A tyrosine was the only aromatic residue in the helical site that a nanobody (VHH) was designed to bind on the lysozyme inhibitor LprI-like N-terminal domain-containing protein from Hyphomicrobiales. All structures and binding effects described here came from computation, not experiment.

Target sequence: MRRLLLSACLVVLAAGSAAQAQECDRSDDSQSMMTICAGADYQAADAKLNAAYQDLVGRNDDKSNKLLQTAQRAWITFRDAECAYTTADSEGGSIHPMEVSQCLTELTNERIKQLTSGANCQEGDVSCDSPNEDEGDDPQ

Starting nanobody: EVQLVESGGGLVQAGGSLRLSCAASGSTISTSFVGWYRQAPGKQRVVVASIASTGIAFYSNSVKGRFTISRDNAKNTVYLQMNSLKPEDTAVYYCWLVDEDYDLYWGQGTQVTVSS

This is the structural model for those sequences.
Amino acid sequence: MRRLLLSACLVVLAAGSAAQAQECDRSDDSQSMMTICAGADYQAADAKLNAAYQDLVGRNDDKSNKLLQTAQRAWITFRDAECAYTTADSEGGSIHPMEVSQCLTELTNERIKQLTSGANCQEGDVSCDSPNEDEGDDPQ
Amino acid sequence: EVQLVESGGGLVQAGGSLRLSCAASGSTISTSFVGWYRQAPGKQRVVVASIASTGIAFYSNSVKGRFTISRDNAKNTVYLQMNSLKPEDTAVYYCWLVDEDYDLYWGQGTQVTVSS
Repeated sequence: MRRLLLSACLVVLAAGSAAQAQECDRSDDSQSMMTICAGADYQAADAKLNAAYQDLVGRNDDKSNKLLQTAQRAWITFRDAECAYTTADSEGGSIHPMEVSQCLTELTNERIKQLTSGANCQEGDVSCDSPNEDEGDDPQ
Repeated sequence: EVQLVESGGGLVQAGGSLRLSCAASGSTISTSFVGWYRQAPGKQRVVVASIASTGIAFYSNSVKGRFTISRDNAKNTVYLQMNSLKPEDTAVYYCWLVDEDYDLYWGQGTQVTVSS
């Protein structure tokens, strides 16, 4: 009796898992690598935005956090619509994924600046209307 | 309805380790941003660690190198491995989740007490 095991294997596709993930190599100027790097830039910017948002949530009271949540949800809607609009001319083309990632990154970096601008209410910032004090690390 | 249930807290001696778990239901952690706050008595909540849906993790400077955040998407659970614990790490630890719509959820907290 012969048993053929073609078990075919289930290759552990796993083998490919680490090798599959192409790391961003900024010395490679091929279009496919530039797309990978633009995606990595967006992922990094998005993670920074989330960290900035979470830092505010931890410092804010509940009322301020509800307003922040409302603002953030509106911003997500704007971001997606704006990037769909500004990249529409390349839709279906090979550069489109890269352009979408670049647009998302740009808007995300601006949002990070907006979320962190009030957190630097320290010496010399007249918009906070505070005297210059040497407060150490105990903000009021 | 989204629910977050923390577990794994307790009393431990300085230098010891604990692993916190946060099991989510009603939302999917693989598409969410999740993390851990802690709050000591009389203090503001502070971020300890967070992990993006992509797996990128962030740590506060006070825990970097000692704590590791991770997730298991199949169990819909986030973990905080806490090593080299110090008395200053004593706090209630809260899991939180931000979904794709930026809705915020957090659990009831789990107490961690580090004795010297």

Residues were numbered sequentially along each chain, not by an antibody scheme. Every mutation was in the nanobody, and each mutant was made from and compared with the running best, initially the starting design.

## Mutant 1: CDR1 and CDR2

F33W+I56L+F58L decreased predicted affinity. The binder's F33 had rested against target N50, its I56 against Q43 and A47, and its F58 against A47, K48 and A51. The mutant had no reliable bound model, so the loss could not be traced to the larger ring or to either leucine.

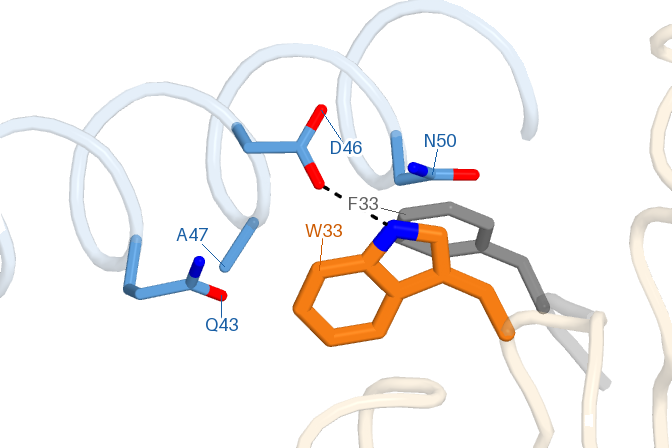
F33W near target Q43, D46, A47 and N50, with the old side chain in gray, the new in orange and target residues in blue. Each close-up shows one of several predicted models, with close polar atoms joined by dashes; the text counts only contacts that most of the models share.

## Mutant 2: CDR1 and CDR3

With F33N+Y102S+D103R, predicted affinity fell. In CDR3, Y102 had lain against target Y53, Q72 and I76, while D103 had hydrogen-bonded to target Q69 and formed a salt bridge with R73. The mutant, which could not be placed with confidence, lacked two aromatic rings and reversed the charge facing R73. Any of these changes could have been costly.

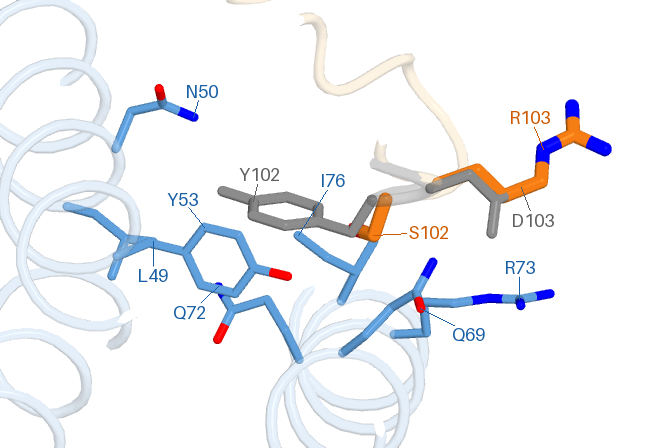
Y102S+D103R laid onto the earlier design's pose, near target Y53, Q69, Q72, R73 and I76.

## Mutant 3: position 102

Y102N alone lowered predicted affinity, and no dependable pose emerged. The tyrosine's backbone hydrogen bond to target Q69 could in principle be made by asparagine too. The likelier problem was that a small amide could not cover target Y53 and I76 as the ring had.

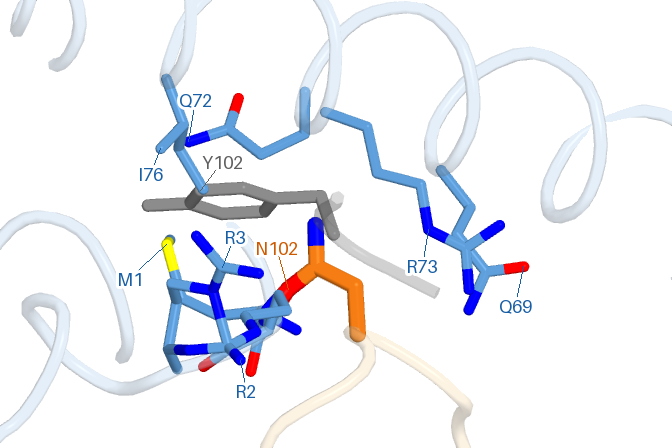
Y102N with target residues including Q69, Q72, R73 and I76.

## Mutant 4: position 102

A decrease in predicted affinity followed Y102H. Histidine retained an aromatic ring, but a smaller and more polar one, and its position on the target was uncertain. Aromaticity alone therefore seemed insufficient beside target Y53, Q72 and I76.

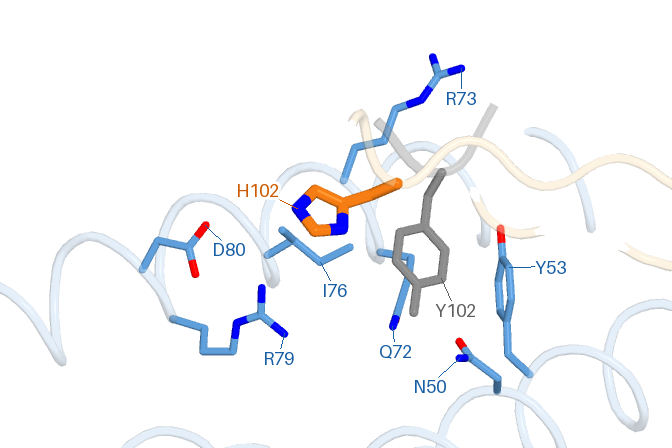
Y102H near target N50, Y53, Q72, R73 and I76.

## Mutant 5: position 52

A52V reduced predicted affinity. This CDR2 alanine had only grazed target A47, and the valine mutant gave no trustworthy complex. The branched side chain may have crowded the interface or the loop, although the contacts did not establish a cause.

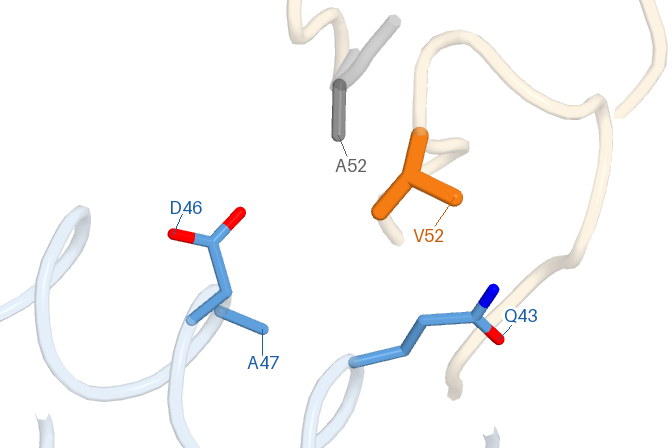
A52V near target Q43, D46 and A47.

## Mutant 6: CDR3

For V98F+Y102N+D103R, predicted affinity went down. The binder's V98 had made only marginal contact with target Y53 and Q54. Phenylalanine added bulk there, but came with the already unfavorable Y102N and a positive charge in place of the partner of target R73. Without a credible pose, its own effect remained unknown.

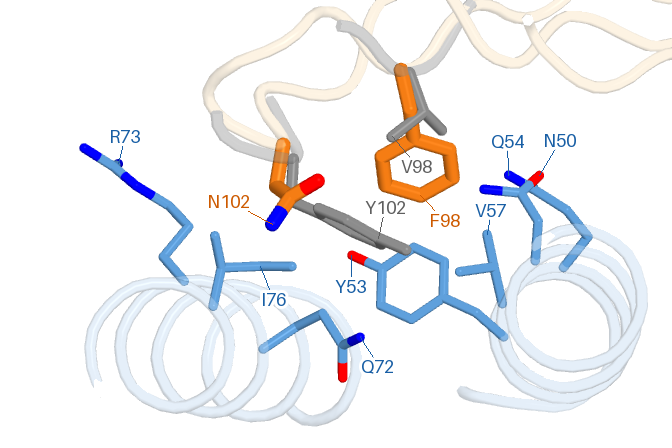
Y102N+V98F laid onto the earlier design's pose, near target Y53, Q54, V57, Q72 and I76.

## Mutant 7: all three CDRs

F33L+A52G+D101Y also decreased predicted affinity. It removed the ring next to target N50, trimmed the methyl group near target A47 and put a bulky side chain on residue 101, whose backbone had hydrogen-bonded to target R73. The binding mode was unresolved, and the effects could not be separated.

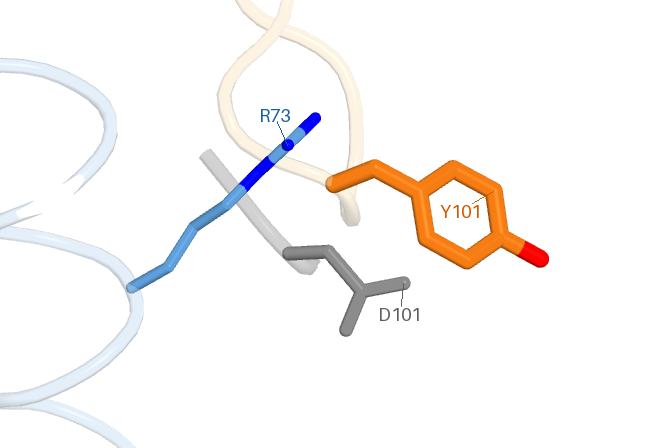
D101Y beside target R73.

## Mutant 8: position 102

Y102K brought predicted affinity down and left no well-defined complex. Lysine was long, but flexible and charged. As with asparagine and histidine, the probable deficit was the lack of a broad, largely nonpolar face for target Y53 and I76.

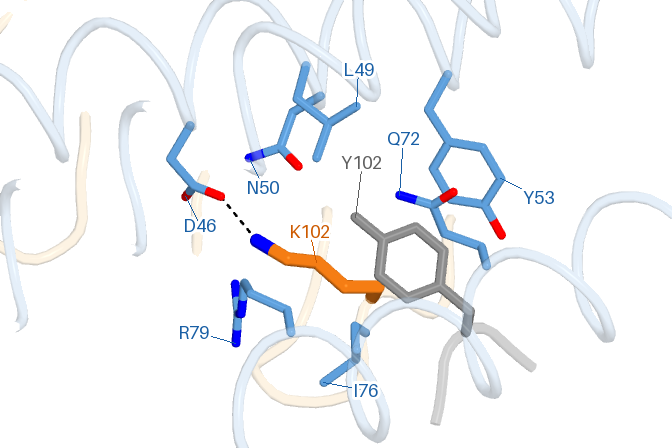
Y102K near target N50, Y53, Q72 and I76.

## Mutant 9: position 54

T54H left predicted affinity essentially unchanged. At this CDR2 position, histidine touched target Q43 just as threonine had. The pose shifted and the binder's W96 gained contact with target V57, without net benefit. The position appeared to tolerate a larger side chain, and the mutation was not retained.

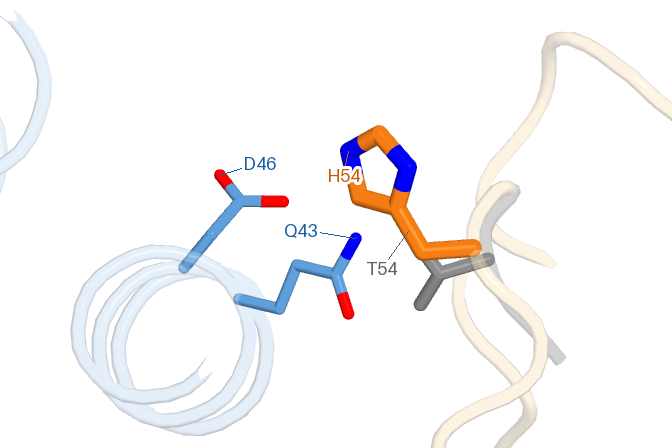
T54H near target Q43 and D46.

## Mutant 10: CDR2 and CDR3

The combination F58L+D101K+Y102N decreased predicted affinity and could not be positioned reliably. Leucine replaced the ring over target A47, K48 and A51, and lysine introduced positive charge near target R73. Because Y102N had been unfavorable alone, the result said little about either.

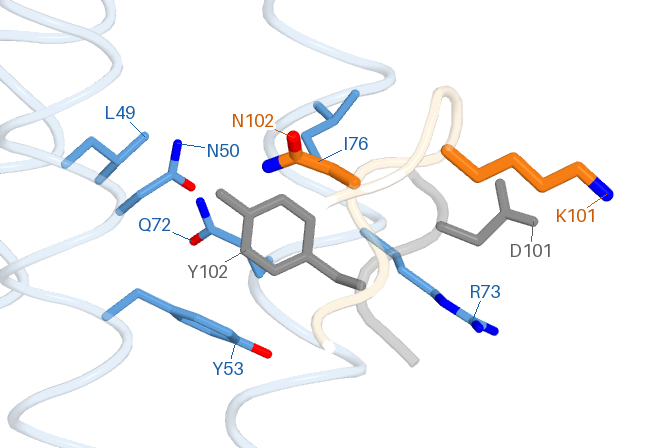
Y102N+D101K near target Y53, Q72, R73 and I76.

## Mutant 11: CDR2 and CDR3

Under A52P+F58Y+V98I, predicted affinity dropped. Proline constrained the CDR2 backbone, tyrosine added a hydroxyl to the ring facing target A47, K48 and A51, and isoleucine enlarged the side chain near target Y53 and Q54. No convincing pose was available to show which mattered.

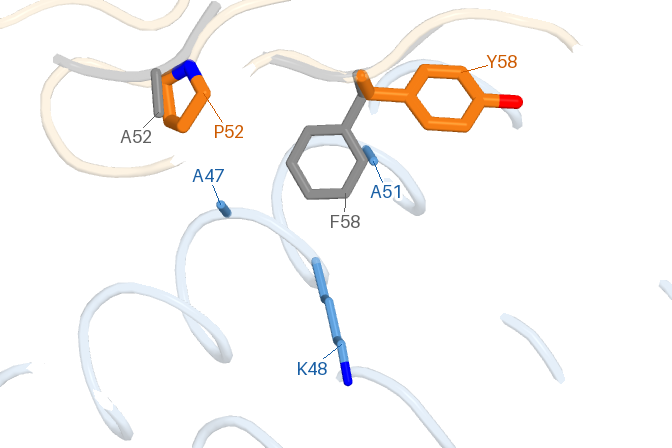
F58Y+A52P laid onto the earlier design's pose, near target A47, K48 and A51.

## Mutant 12: CDR2 and CDR3

I56P+D101G+Y102R lowered predicted affinity, again with an uncertain binding mode. It replaced the isoleucine touching target Q43 and A47, loosened the backbone that bonded to target R73 and exchanged the CDR3 tyrosine for a cation. The outcome matched the other substitutions of Y102, though proline and glycine might also have disturbed the loops.

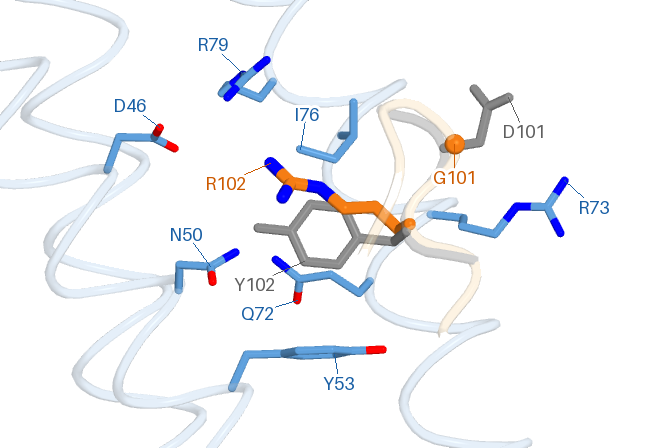
Y102R+D101G laid onto the earlier design's pose, near target Y53, Q72, R73 and I76.

## Mutant 13: position 58

F58I increased predicted affinity greatly and became the running best. Isoleucine met the same target residues as phenylalanine: A47, K48 and A51. However, the pose shifted, and the binder's framework Q44 reached target R59. A compact aliphatic group may have let the nanobody settle better against the two alanines. Leucine had been tested only alongside other mutations, so whether it could do the same was unknown.

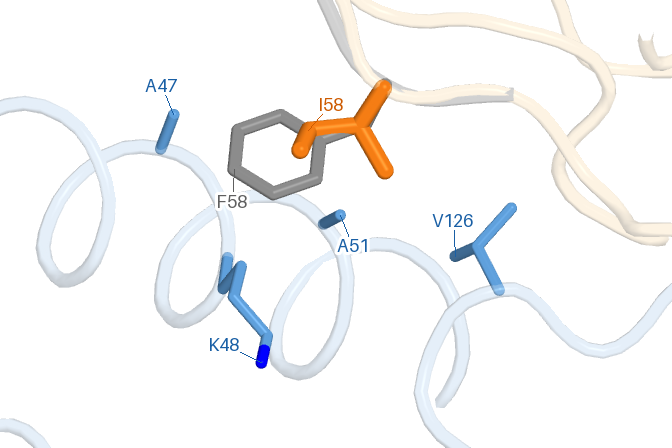
F58I with the old binder laid onto the new pose, near target A47, K48 and A51.

## Mutant 14: CDR1 and CDR2

F33Y+S50R+I58N caused a large decrease in predicted affinity. In the running best, the binder's F33 lay against target D46, A47 and N50, and its S50 just brushed target A51. The mutant added a hydroxyl to the ring, put a long cation in place of the serine and made position 58 polar. All could plausibly have suited this alanine-rich surface poorly, but no reliable model distinguished among them.

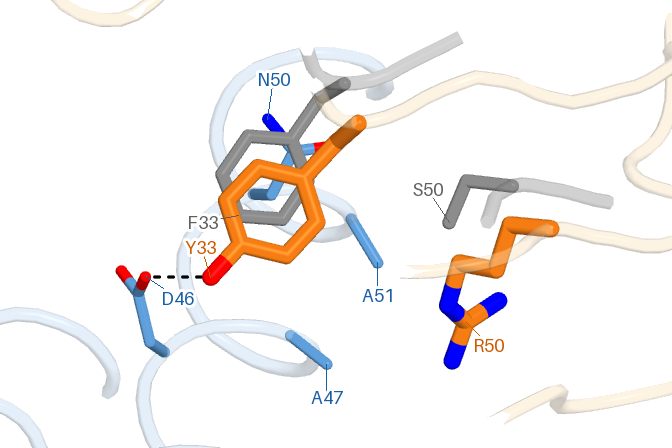
F33Y+S50R near target D46, A47, N50 and A51.

## Mutant 15: position 33

With F33S, predicted affinity decreased. Serine kept contact with target N50 but not with D46 or A47. The pose moved, and framework Y37 lost its hydrogen bonds to target Q54 and its contact with target G58. A new hydrogen bond from the backbone of binder Y102 to target Y53 did not compensate. The phenyl ring thus seemed both to cover the helix and to keep the framework aligned.

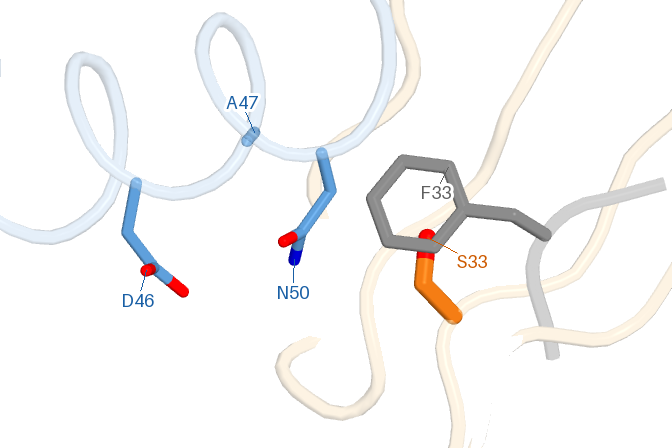
F33S near target D46, A47 and N50.

## Mutant 16: position 98

V98L raised predicted affinity sharply and was carried forward with F58I. Valine had rested against target Q54, whereas leucine reached Y53 as well. The binder's F33 also gained contacts with target A51 and Q54. The longer side chain probably filled space beside the target tyrosine and tightened the surrounding interface. Phenylalanine and isoleucine had never been tested alone here, so their fit remained open.

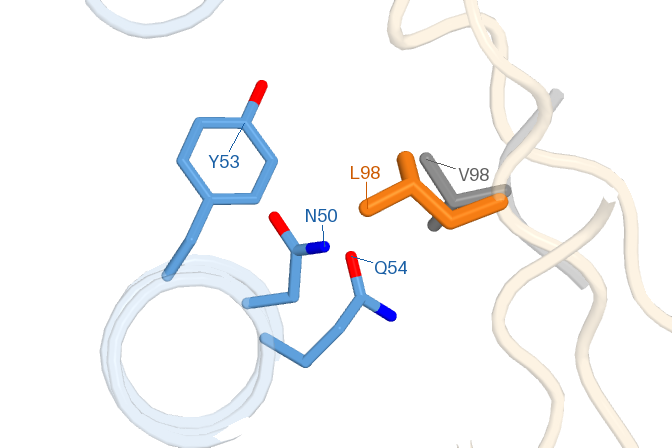
V98L near target N50, Y53 and Q54.

## Mutant 17: CDR2 and CDR3

T54V+D101N+L104S increased predicted affinity and became the running best. Valine preserved the contact with target Q43, and asparagine preserved the backbone hydrogen bond to target R73. L104, by then only marginally in contact with target Q54 and V57, gave way to a serine with no stable partner.

Elsewhere, binder S50 gained a hydrogen bond to target Q54, I56 reached target A44 and W96 reached target Y53. Binder Y37 lost hydrogen bonds to the target's Q54 side chain and G58 backbone, and binder Q44 left target R59. The net gain could not be assigned to any one mutation.

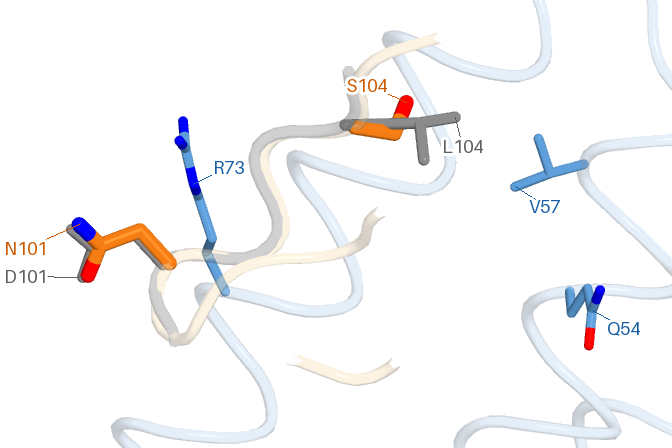
D101N+L104S near target Q54, V57 and R73.

## Final design and target preferences

The best design overall carried T54V+F58I+V98L+D101N+L104S. Its predicted affinity was far higher than that of the start, and its interface was modelled with confidence.

Final nanobody: EVQLVESGGGLVQAGGSLRLSCAASGSTISTSFVGWYRQAPGKQRVVVASIASVGIAIYSNSVKGRFTISRDNAKNTVYLQMNSLKPEDTAVYYCWLLDENYDSYWGQGTQVTVSS

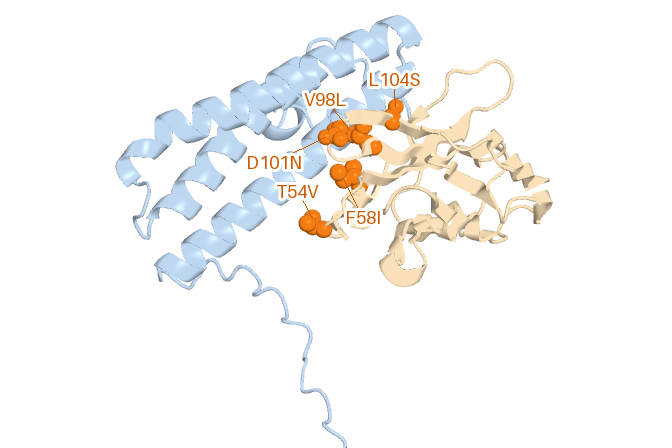
The whole final complex, with the target in pale blue, the binder in pale orange and side chains differing from the start as orange spheres.

The predictions favored nonpolar coverage of target Y53 by the binder's W96, L98 and Y102. In the final model, Y102 also touched target I76 and hydrogen-bonded to N50 and Q72, and every mutant lacking it had lower predicted affinity. Along the target's alanines, the preferred side chains were phenylalanine at binder position 33 and isoleucine at 58, with I56 covering target A44 and A47. Binder position 54 accommodated threonine, histidine or valine against target Q43.

Polar contacts completed the interface. Binder Y37 and S50 hydrogen-bonded to target Q54, while the backbone of binder residue 101 and the acidic D103 engaged target R73. The case for keeping that acid rested mainly on its contacts, since D103R was tested only in combination. The predictions argued most directly against replacing the binder's Y102 with smaller polar or positively charged residues, shrinking F33 to serine or enlarging A52 to valine.